Client: The target is a NapD family protein from Xanthomonadaceae, and the binder is a nanobody. The site is a strand face where greasy valine, leucine and isoleucine side chains sit beside acidic glutamates, an arginine and exposed backbone. A binder has to cover the grease without leaving the charges and backbone unanswered. These are the sequences, numbered sequentially along each chain rather than by an antibody scheme.

Target: MNDERHAEVHIASFVLQHRADALDVVRAALAAEPELELAIAGDTRSVVLCETADRFRVMDLIDALREVPGVLNVLLVHHHAEPPEALDEPVSPAVASGASA

Starting nanobody: QVQLVESGGGLVQAGGSLRLSCAASGFTFSDYAMGWYRQAPGKEREFVAAIYESIDLTYYADSVKGRFTISRDNAKNTVYLQMNSLKPEDTAVYYCAVGPITSESGTDRAAYWGQGTQVTVSS

A model of the two together, with the target as the first chain:
Amino acid sequence: MNDERHAEVHIASFVLQHRADALDVVRAALAAEPELELAIAGDTRSVVLCETADRFRVMDLIDALREVPGVLNVLLVHHHAEPPEALDEPVSPAVASGASA
Amino acid sequence: QVQLVESGGGLVQAGGSLRLSCAASGFTFSDYAMGWYRQAPGKEREFVAAIYESIDLTYYADSVKGRFTISRDNAKNTVYLQMNSLKPEDTAVYYCAVGPITSESGTDRAAYWGQGTQVTVSS
């Protein structure tokens, strides 16, 4: 069953520039979004990881993060689309093969 | 294909220093976040440091902040971890990692890992 868009998984990293006192608000906003997680908490710049099956969802999530109180800017710093089997392989400690396509 | 090879580990007395290197190949080095993790026997792998070169940002675990420095040399496709003021608690296998980097304990989401290099700090 391929209803979950087996063709690609989108992985992106965002840097959130935020007020020092906004981290708790940021954490709460991220908890409401299953596709997002706080990867690294910083004093005024934190890294958020996004994993979704829909490339347009990446842009929607950036827009939503910009509306969080205390967030001053959202920078997309990495975006990559991979086939699901490539992601499964890197979860292990082994060196990934060159391509699975 | 992606390869990460760590080096520079060894035995050092407490208070000493070591510099770890991670030579990377098989991807566009400047586009990825890279980091160091470590794992002591019987413990979960833990985050040590990360570098996001494209935006000139570095992050450190609280336990190493002020003592360790992560850096990159894009011409050599190499990430370094300068470890100063080493403590016995720093004893672990140190792993280089590429891809999604998280500071949370336990399994992280990095895409590629090196084989690890042993660091042993004697008291």

Consultant: Every structure and binding effect discussed here is a computed prediction, not a measurement. In the starting model, the binder's CDR2 residues Tyr52, Ile55, Leu57 and Tyr59 cover the target's Val15, Ile40, Val47 and Val77. In CDR3, Pro100 packs on the target's Leu49, Thr102 and Ser103 bond to Ala39, and Arg109 forms salt bridges with Glu37 and Glu51. This is the first baseline.

Client: How does the p.Tyr32Arg/p.Pro100Tyr/p.Ala110Pro mutant, with one change in CDR1 and two in CDR3, compare with the baseline in predicted affinity?

Consultant: It is predicted to match the baseline closely, so the baseline stays. Tyr32 packs on the target's His78, and Arg32 only grazes it. Tyr100 keeps Pro100's packing on Leu49 and adds Ile11, while Ile55 loses Val15 and Val77. Residue 110 has no steady contact either way. Gains and losses may roughly cancel.

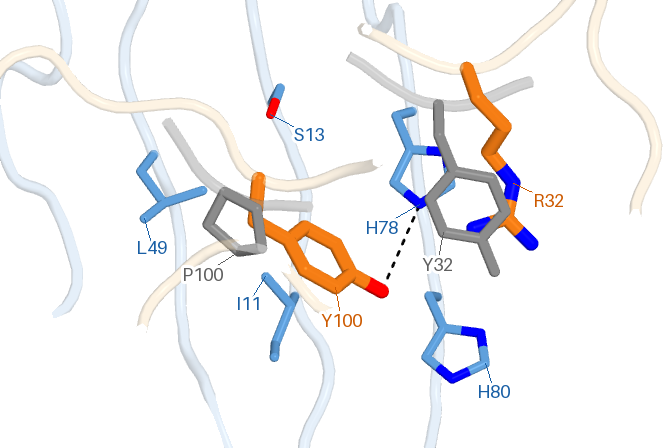
Close-up of p.Pro100Tyr and p.Tyr32Arg, with the old side chains gray, the new ones orange and the target's Ile11, Ser13, Leu49, His78 and His80 blue. These views use one predicted model apiece and draw its polar contacts as dashes; the discussion ignores those that don't recur across predictions.

Client: Does p.Tyr32Ser/p.Tyr59Leu/p.Ile101Gln, one substitution in each CDR, make the binder stick better in the model?

Consultant: No, predicted binding becomes far worse, and the baseline is kept. Tyr59 packs on the target's Ile40 and Val47, and its side chain hydrogen-bonds to the backbone of Arg45. Leucine is greasy but cannot make that bond, which may contribute. Tyr32 and Ile101 change too, and the model settles on no reliable pose, so the blame cannot be divided.

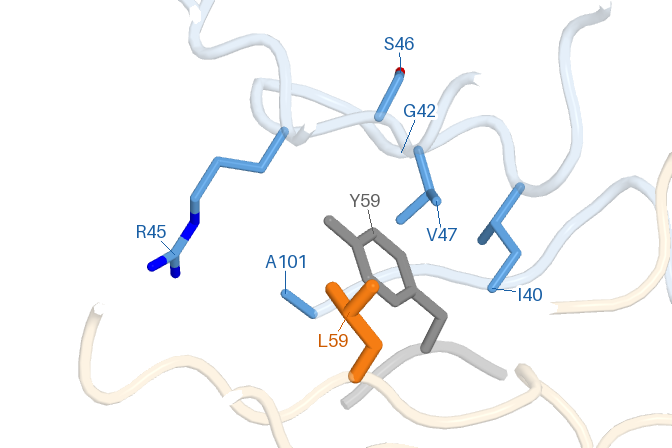
Close-up of p.Tyr59Leu with the target's Ile40, Gly42, Arg45, Ser46, Val47 and Ala101.

Client: Does p.Thr102Ala/p.Arg109Gly/p.Ala111Asp, all in CDR3, reduce how well the binder is predicted to hold the target?

Consultant: Yes, the predicted hold drops sharply, and the baseline stands. Arg109 pairs with the target's Glu37 and Glu51 and packs on Leu49; glycine has no side chain to do either. Alanine also removes the Thr102 side chain's hydrogen bond to the Ala39 backbone. Lost charge pairing is a likely factor, but Asp111 arrives at the same time and the new placement is unreliable.

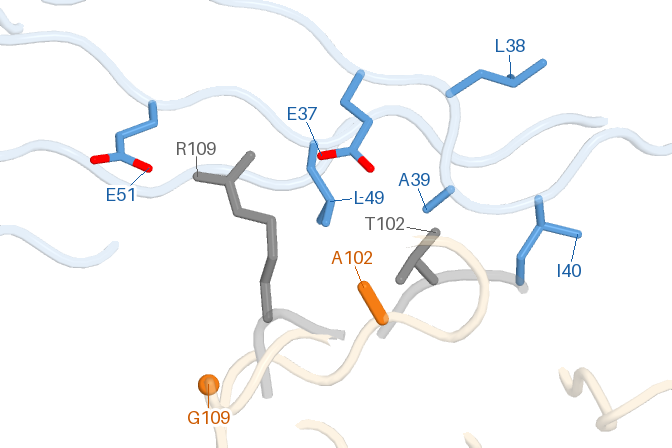
Close-up of p.Thr102Ala and p.Arg109Gly with the target's Glu37, Leu38, Ala39, Ile40, Leu49 and Glu51.

Client: How does the p.Leu57Gln/p.Glu104Lys/p.Tyr112Leu mutant, altered in CDR2 and CDR3, compare in predicted affinity?

Consultant: It is expected to fall far short, so nothing is carried forward. Leu57 packs on the target's Val15 and on Arg45, Glu104 only brushes Leu38 and Ala39, and Tyr112 has no steady contact. Polar glutamine probably suits the greasy patch beside Leu57 less well. With no trustworthy pose for the mutant, that remains a suspicion about one of three changes.

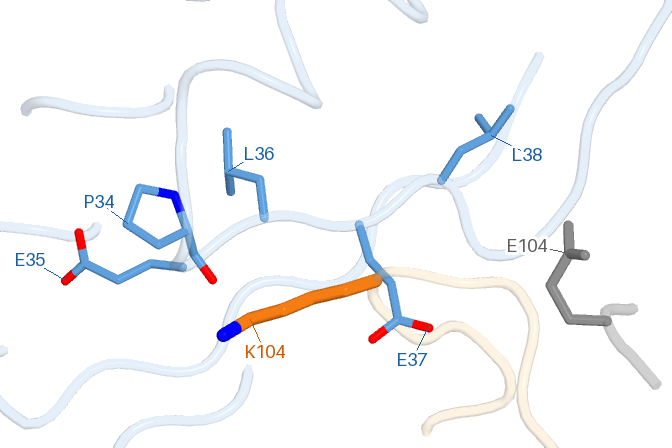
Close-up of p.Glu104Lys, the variant laid onto the earlier design's pose, with the target's Pro34, Glu35, Leu36, Glu37 and Leu38.

Client: Does p.Tyr32Ala/p.Tyr59Trp/p.Ser103Ala, one substitution per CDR, make the binder stick better in the model?

Consultant: Yes, binding is predicted to improve, and this mutant becomes the baseline. Trp59 keeps the contacts with Ile40 and Val47 and the hydrogen bond to the Arg45 backbone, and adds packing on Val15 and Arg45. Ala103 keeps its backbone pairing with Ala39, loses the serine side chain's bond and packs on Ile40. Ala32 gives up His78. Tyr52 shifts from Ile40 to Ser13 and Val77. Tryptophan's larger aromatic surface may help, though the three changes are not separated.

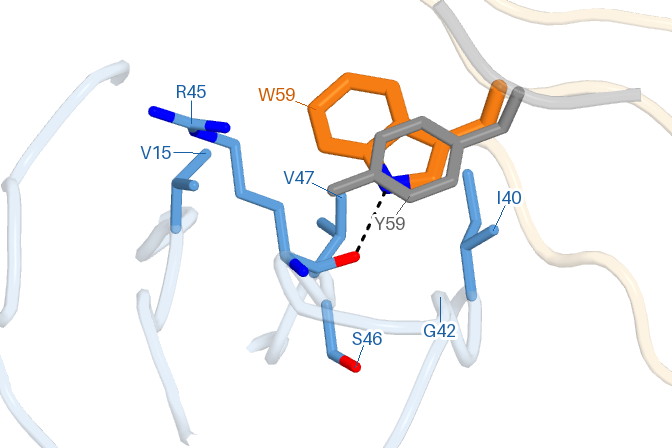
Close-up of p.Tyr59Trp with the target's Val15, Ile40, Gly42, Arg45, Ser46 and Val47.

Client: Does p.Trp59Val/p.Pro100Ser/p.Thr102Trp, spanning CDR2 and CDR3, reduce the predicted hold on the target?

Consultant: Yes, the modelled hold is greatly reduced, and the baseline stays. Trp59 covers Val15, Ile40, Arg45 and Val47 and bonds to the Arg45 backbone. Valine is much smaller and cannot hydrogen-bond through its side chain, a plausible part of the loss. Pro100's packing on Leu49 and Thr102's on Ala39 are also disturbed, and no dependable pose shows what replaces them.

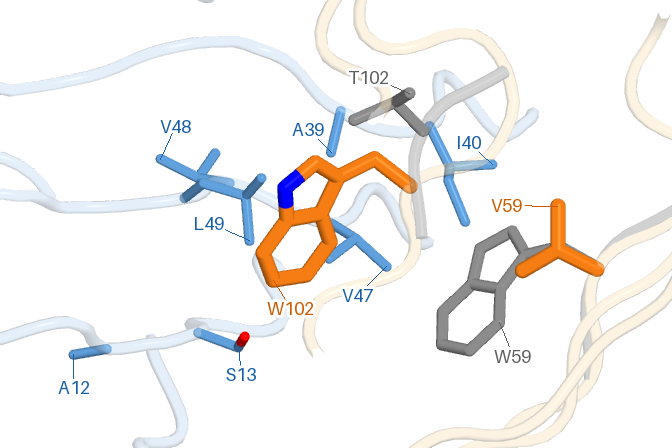
Close-up of p.Trp59Val and p.Thr102Trp, the variant laid onto the earlier design's pose, with the target's Ala12, Ser13, Ala39, Ile40, Val47, Val48 and Leu49.

Client: How does the p.Ala50Leu/p.Leu57Pro/p.Arg109His mutant, with two CDR2 changes and one in CDR3, compare in predicted affinity?

Consultant: It is predicted to fall far short of the baseline, which is retained. Arg109 holds the salt bridges to Glu37 and Glu51, and histidine is a shorter, usually less charged partner for them. That may matter, but Leu57 also leaves its place against Arg45, and Ala50, which only grazes Ile40, grows bulkier. The mutant's own contacts cannot be read with confidence.

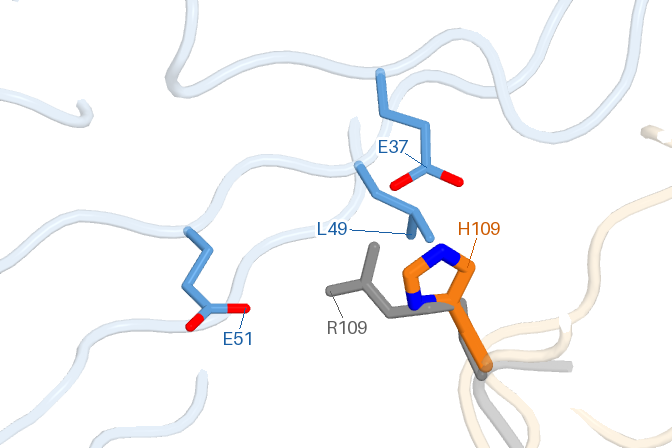
Close-up of p.Arg109His, the variant laid onto the earlier design's pose, with the target's Glu37, Leu49 and Glu51.

Client: Does p.Glu53Thr/p.Ile55Val/p.Ser105Arg, two substitutions in CDR2 and one in CDR3, make the binder stick better in the model?

Consultant: Yes, predicted binding improves, and the mutant becomes the baseline. Val55 keeps Val77 but gives up Val15 and Leu75. Elsewhere, the binder's Val2 gains the target's Val95, and Tyr52 gains His78. Neither Thr53 nor Arg105 makes a steady contact. Removing a negative charge and adding a positive one may suit this acidic target, but the contacts don't prove it.

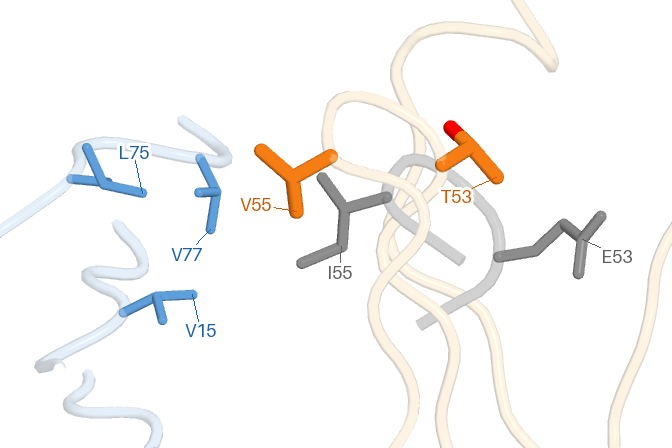
Close-up of p.Ile55Val and p.Glu53Thr with the target's Val15, Leu75 and Val77.

Client: Does p.Ser54Gly/p.Thr107Leu/p.Tyr112Leu, in CDR2 and CDR3, reduce the predicted hold on the target?

Consultant: No, the hold is predicted to stay about the same, so the baseline is unchanged. Gly54 loses the serine side chain's hydrogen bond to the Val77 backbone. Leu112 loses Tyr112's packing on Val95, and Val2 leaves Val95 too. Residue 107 has no steady contact before or after. The contacts don't explain why these losses cost so little.

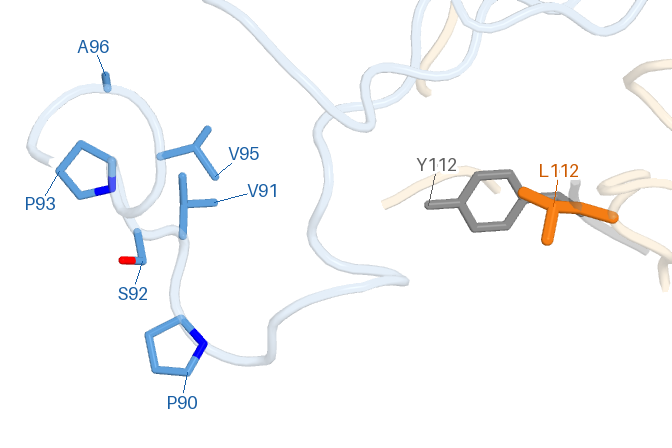
Close-up of p.Tyr112Leu with the target's Pro90, Val91, Ser92, Pro93, Val95 and Ala96.

Client: How does the p.Thr28Ile/p.Pro100Leu/p.Ala103Ser mutant, with one CDR1 and two CDR3 changes, compare in predicted affinity?

Consultant: It is computed to fall far short, and the baseline holds. Pro100 packs on Ile11 and Leu49, Ala103 packs on Ile40 and pairs with the Ala39 backbone, and Thr28 only skims Ala101. Leucine is greasy as well, so polarity doesn't explain a problem at 100. Without a reliable pose, the cause stays open.

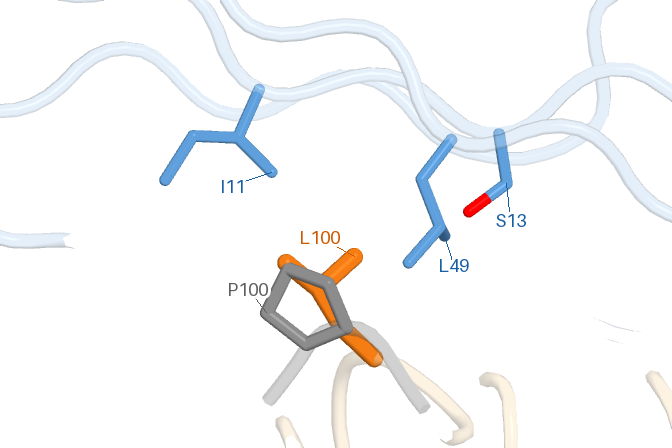
Close-up of p.Pro100Leu with the target's Ile11, Ser13 and Leu49.

Client: Does p.Tyr52Glu/p.Arg109Leu, pairing a CDR2 and a CDR3 substitution, make the binder stick better in the model?

Consultant: No, binding is predicted to be worse, and the baseline remains. Tyr52 packs on Ser13, Val47, Val77 and His78 and hydrogen-bonds to Ser13; Glu52 keeps only Val77. Leu109 loses both salt bridges and merely grazes Leu49 and Glu51. Losing aromatic cover and a positive charge together probably hurts, in shares that cannot be assigned.

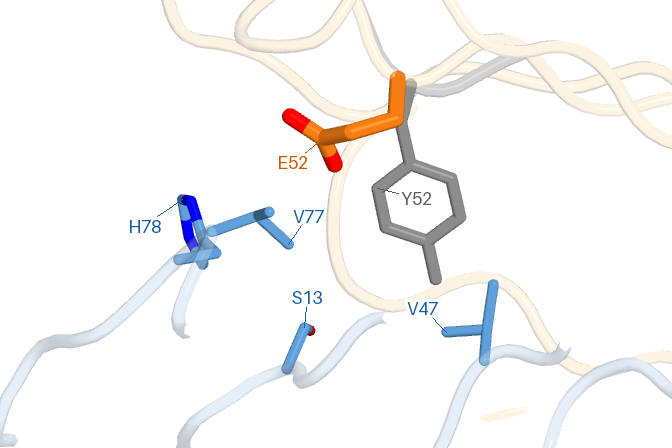
Close-up of p.Tyr52Glu with the target's Ser13, Val47, Val77 and His78.

Client: Does p.Trp59Tyr/p.Thr102Pro, one change each in CDR2 and CDR3, reduce the predicted hold on the target?

Consultant: Yes, the predicted hold falls greatly, and the baseline stays. Trp59 covers Val15, Ile40, Arg45 and Val47, while Thr102 packs on Ala39 and Leu49. The starting design has tyrosine at 59 and a confident interface, so Pro102 is the likelier culprit. That is only an inference: the changes come together, and the mutant's pose is uncertain.

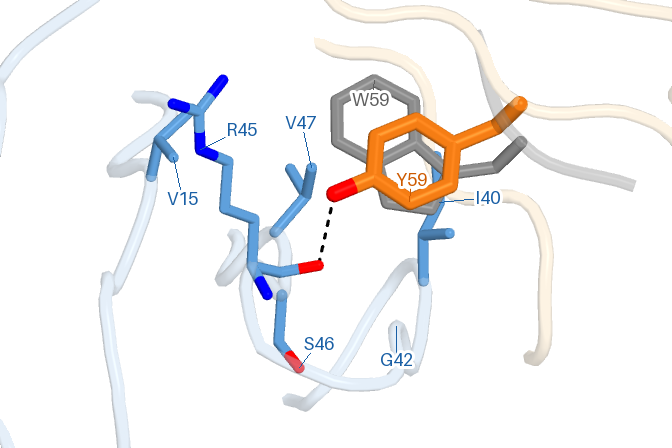
Close-up of p.Trp59Tyr with the target's Val15, Ile40, Gly42, Arg45, Ser46 and Val47.

Client: How does the p.Val55Trp/p.Arg109Tyr/p.Ala111Phe mutant, altered in CDR2 and CDR3, compare in predicted affinity?

Consultant: It is expected to fall far short, so the baseline is kept. Yet it has contacts to show: Trp55 packs on Val77 and bonds to its backbone, Tyr109 hydrogen-bonds to Glu37 and Glu51, and Phe111 packs on Ile11 and His80. Val2 loses Val95. A neutral tyrosine may be a poor substitute for a positive charge facing two glutamates, though the other bulky changes may contribute.

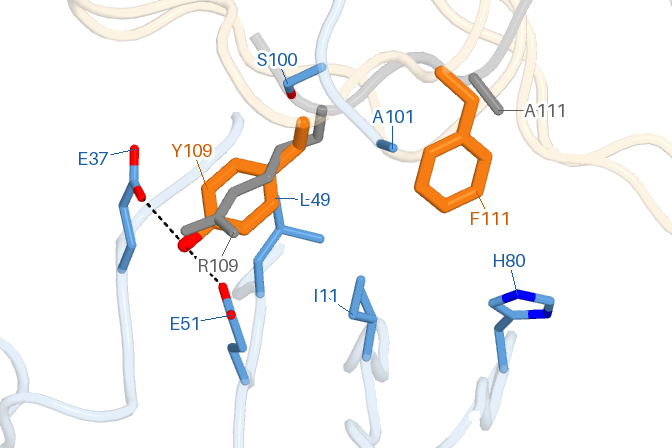
Close-up of p.Arg109Tyr and p.Ala111Phe with the target's Ile11, Glu37, Leu49, Glu51, His80, Ser100 and Ala101.

Client: Does p.Thr58Pro/p.Pro100Leu/p.Arg109His, one CDR2 and two CDR3 substitutions, make the binder stick better in the model?

Consultant: No, predicted binding is far worse, and the baseline stands. Thr58 makes a hydrogen bond to Arg45 through its own backbone, and proline lacks the backbone N–H of other residues, which may disrupt this stretch. Pro100's packing on Ile11 and Leu49 and Arg109's salt bridges are put at risk as well. The model offers no firm pose to separate them.

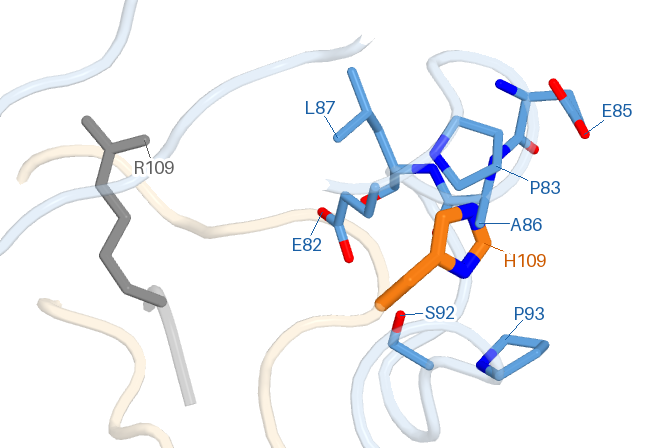
Close-up of p.Arg109His, the variant laid onto the earlier design's pose, with the target's Glu82, Pro83, Glu85, Ala86, Leu87, Ser92 and Pro93.

Client: Does p.Leu57Glu/p.Thr102Phe/p.Tyr112Lys, in CDR2 and CDR3, reduce the predicted hold on the target?

Consultant: Yes, the hold is predicted to weaken greatly, and the baseline stays. Glu57 gains a salt bridge with Arg45 but loses Val15. Phe102 only skims Ala39 and Ile40, and Lys112 loses Val95. Arg105 gains a salt bridge with Glu37 as Arg109 loses its own there, and Tyr52 drops its bond to Ser13. New charge pairs apparently don't repay the lost packing, but no single change can be blamed.

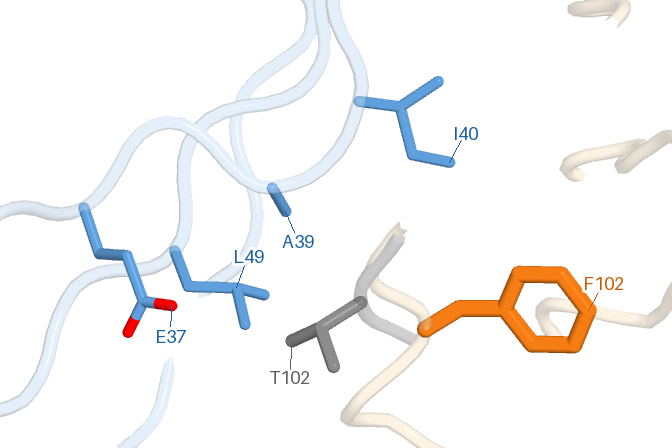
Close-up of p.Thr102Phe with the target's Glu37, Ala39, Ile40 and Leu49.

Client: How does the p.Ile101Leu/p.Tyr112Phe mutant, with both changes in CDR3, compare in predicted affinity?

Consultant: It is predicted to match the baseline closely, so neither change is carried forward. Leu101 lightly touches Ala39 and Ile40, as isoleucine does, and also reaches Leu49. Phe112 loses Tyr112's packing on Val95, and Val2 leaves Val95 too. Swapping one greasy side chain for another of similar size at 101 is probably a mild change.

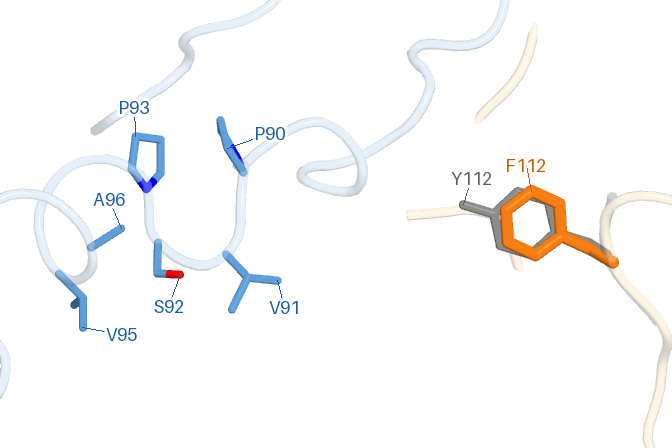
Close-up of p.Tyr112Phe with the target's Pro90, Val91, Ser92, Pro93, Val95 and Ala96.

Client: Does p.Asp31Asn/p.Ala110Pro, one substitution in CDR1 and one in CDR3, make the binder stick better in the model?

Consultant: Yes, binding is predicted to improve, and this mutant becomes the baseline. The contacts don't explain it. Asn31 grazes Val77 and His78 just as Asp31 does, and residue 110 has no steady contact either way. Val2 loses Val95, and Glu104 now lies near Glu37, a like charge. Removing Asp31's negative charge may help against an acidic target.

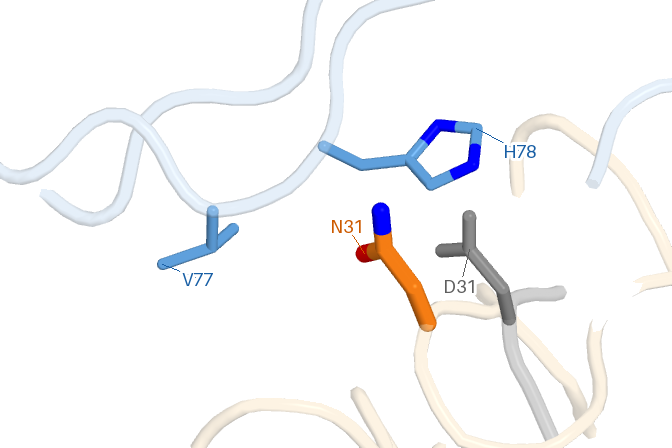
Close-up of p.Asp31Asn with the target's Val77 and His78.

Client: Does p.Ile101Thr/p.Ala103Gly/p.Tyr112Phe, all in CDR3, reduce the predicted hold on the target?

Consultant: Yes, the predicted hold is greatly reduced, and the baseline stays. The binder adopts a different pose. Thr101 takes up backbone pairing with Ala39, while Gly103 loses both that pairing and Ala103's packing on Ile40. Residue 112 has no steady contact before or after. Glycine's lack of a side chain may matter, but Thr101 changes alongside it.

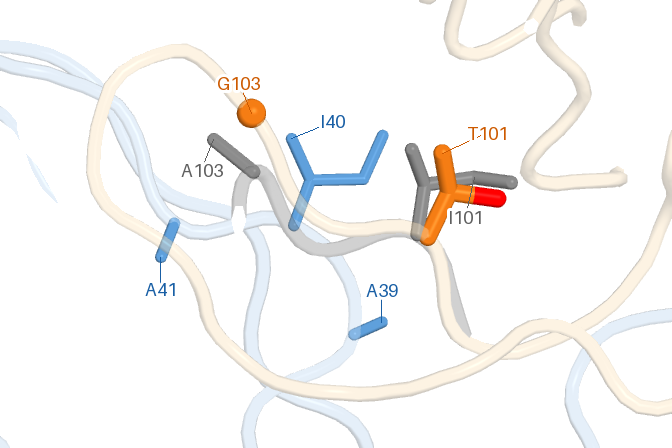
Close-up of p.Ile101Thr and p.Ala103Gly, the old binder laid onto the new pose, with the target's Ala39, Ile40 and Ala41.

Client: How does the p.Val55Tyr/p.Leu57Pro/p.Tyr112Phe mutant, with two CDR2 changes and one in CDR3, compare in predicted affinity?

Consultant: It is predicted to fall far short, and the baseline is kept. Tyr55 still packs on Val77, and Phe112 gains Val95. Pro57, however, only brushes Arg45 and loses Leu57's packing on Val15, while Tyr52 loses His78. Reduced greasy cover around Val15 is a plausible reason, not an isolated one.

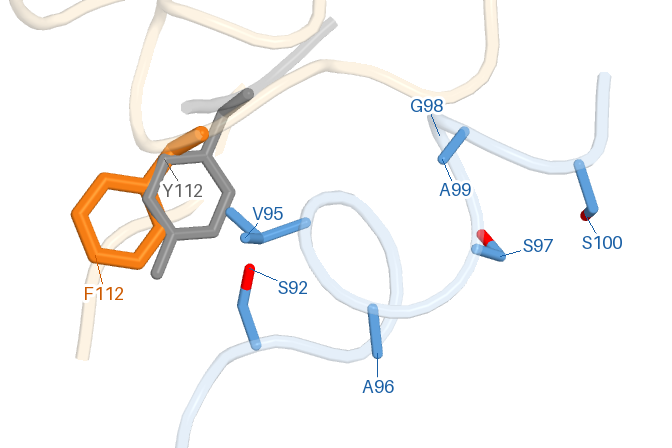
Close-up of p.Tyr112Phe with the target's Ser92, Val95, Ala96, Ser97, Gly98, Ala99 and Ser100.

Client: Which design ends as the best, and how does it differ from the start?

Consultant: The p.Asp31Asn/p.Ala110Pro mutant does, and it is predicted to bind far better than the start. Its full set of substitutions is p.Asp31Asn/p.Tyr32Ala/p.Glu53Thr/p.Ile55Val/p.Tyr59Trp/p.Ser103Ala/p.Ser105Arg/p.Ala110Pro.

Final nanobody: QVQLVESGGGLVQAGGSLRLSCAASGFTFSNAAMGWYRQAPGKEREFVAAIYTSVDLTWYADSVKGRFTISRDNAKNTVYLQMNSLKPEDTAVYYCAVGPITAERGTDRPAYWGQGTQVTVSS

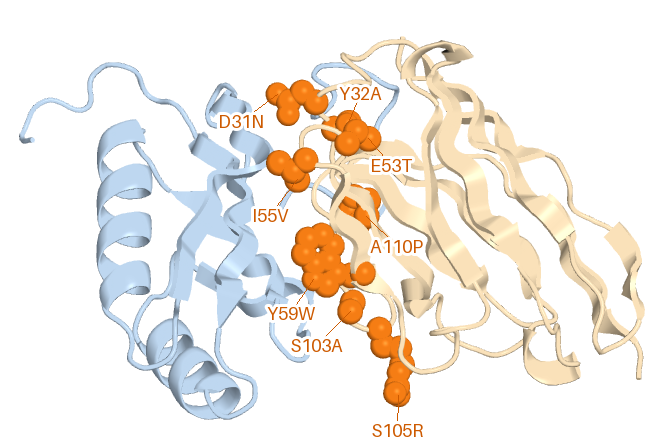
The whole final complex, with the target pale blue, the binder pale orange and the side chains that differ from the start as orange spheres.

Client: What does this target want from a binder?

Consultant: The predictions favor broad greasy and aromatic cover from CDR2. Tryptophan at 59 sits over Val15, Ile40, Arg45 and Val47, tyrosine at 52 covers Ser13, Val47, Val77 and His78, and leucine at 57 packs on Val15 and Arg45. Glutamine, glutamate and proline at 57 all appear in far weaker mutants, always with other changes. At 55, a small valine is enough; tryptophan and tyrosine appear only in failing combinations.

In CDR3, they favor a positive arginine at 109, facing Glu37 and Glu51. Glycine, histidine, leucine and tyrosine there all accompany losses, though never alone. Threonine at 102 and alanine at 103 fit beside Ala39 and Ile40, and every replacement tried at 102 comes with a large loss. Proline at 100 suits Ile11 and Leu49, and tyrosine seems tolerated there.

Some positions look forgiving. Ser54 can become glycine, and Tyr112 leucine or phenylalanine, in mutants that hold level. Tyr32's contact with His78 also seems dispensable. The things to avoid are losing the charge at 109, thinning the greasy cover at 57 and 59, and placing proline at 57, 58 or 102. Because every mutant combines changes, these remain leads to test one substitution at a time.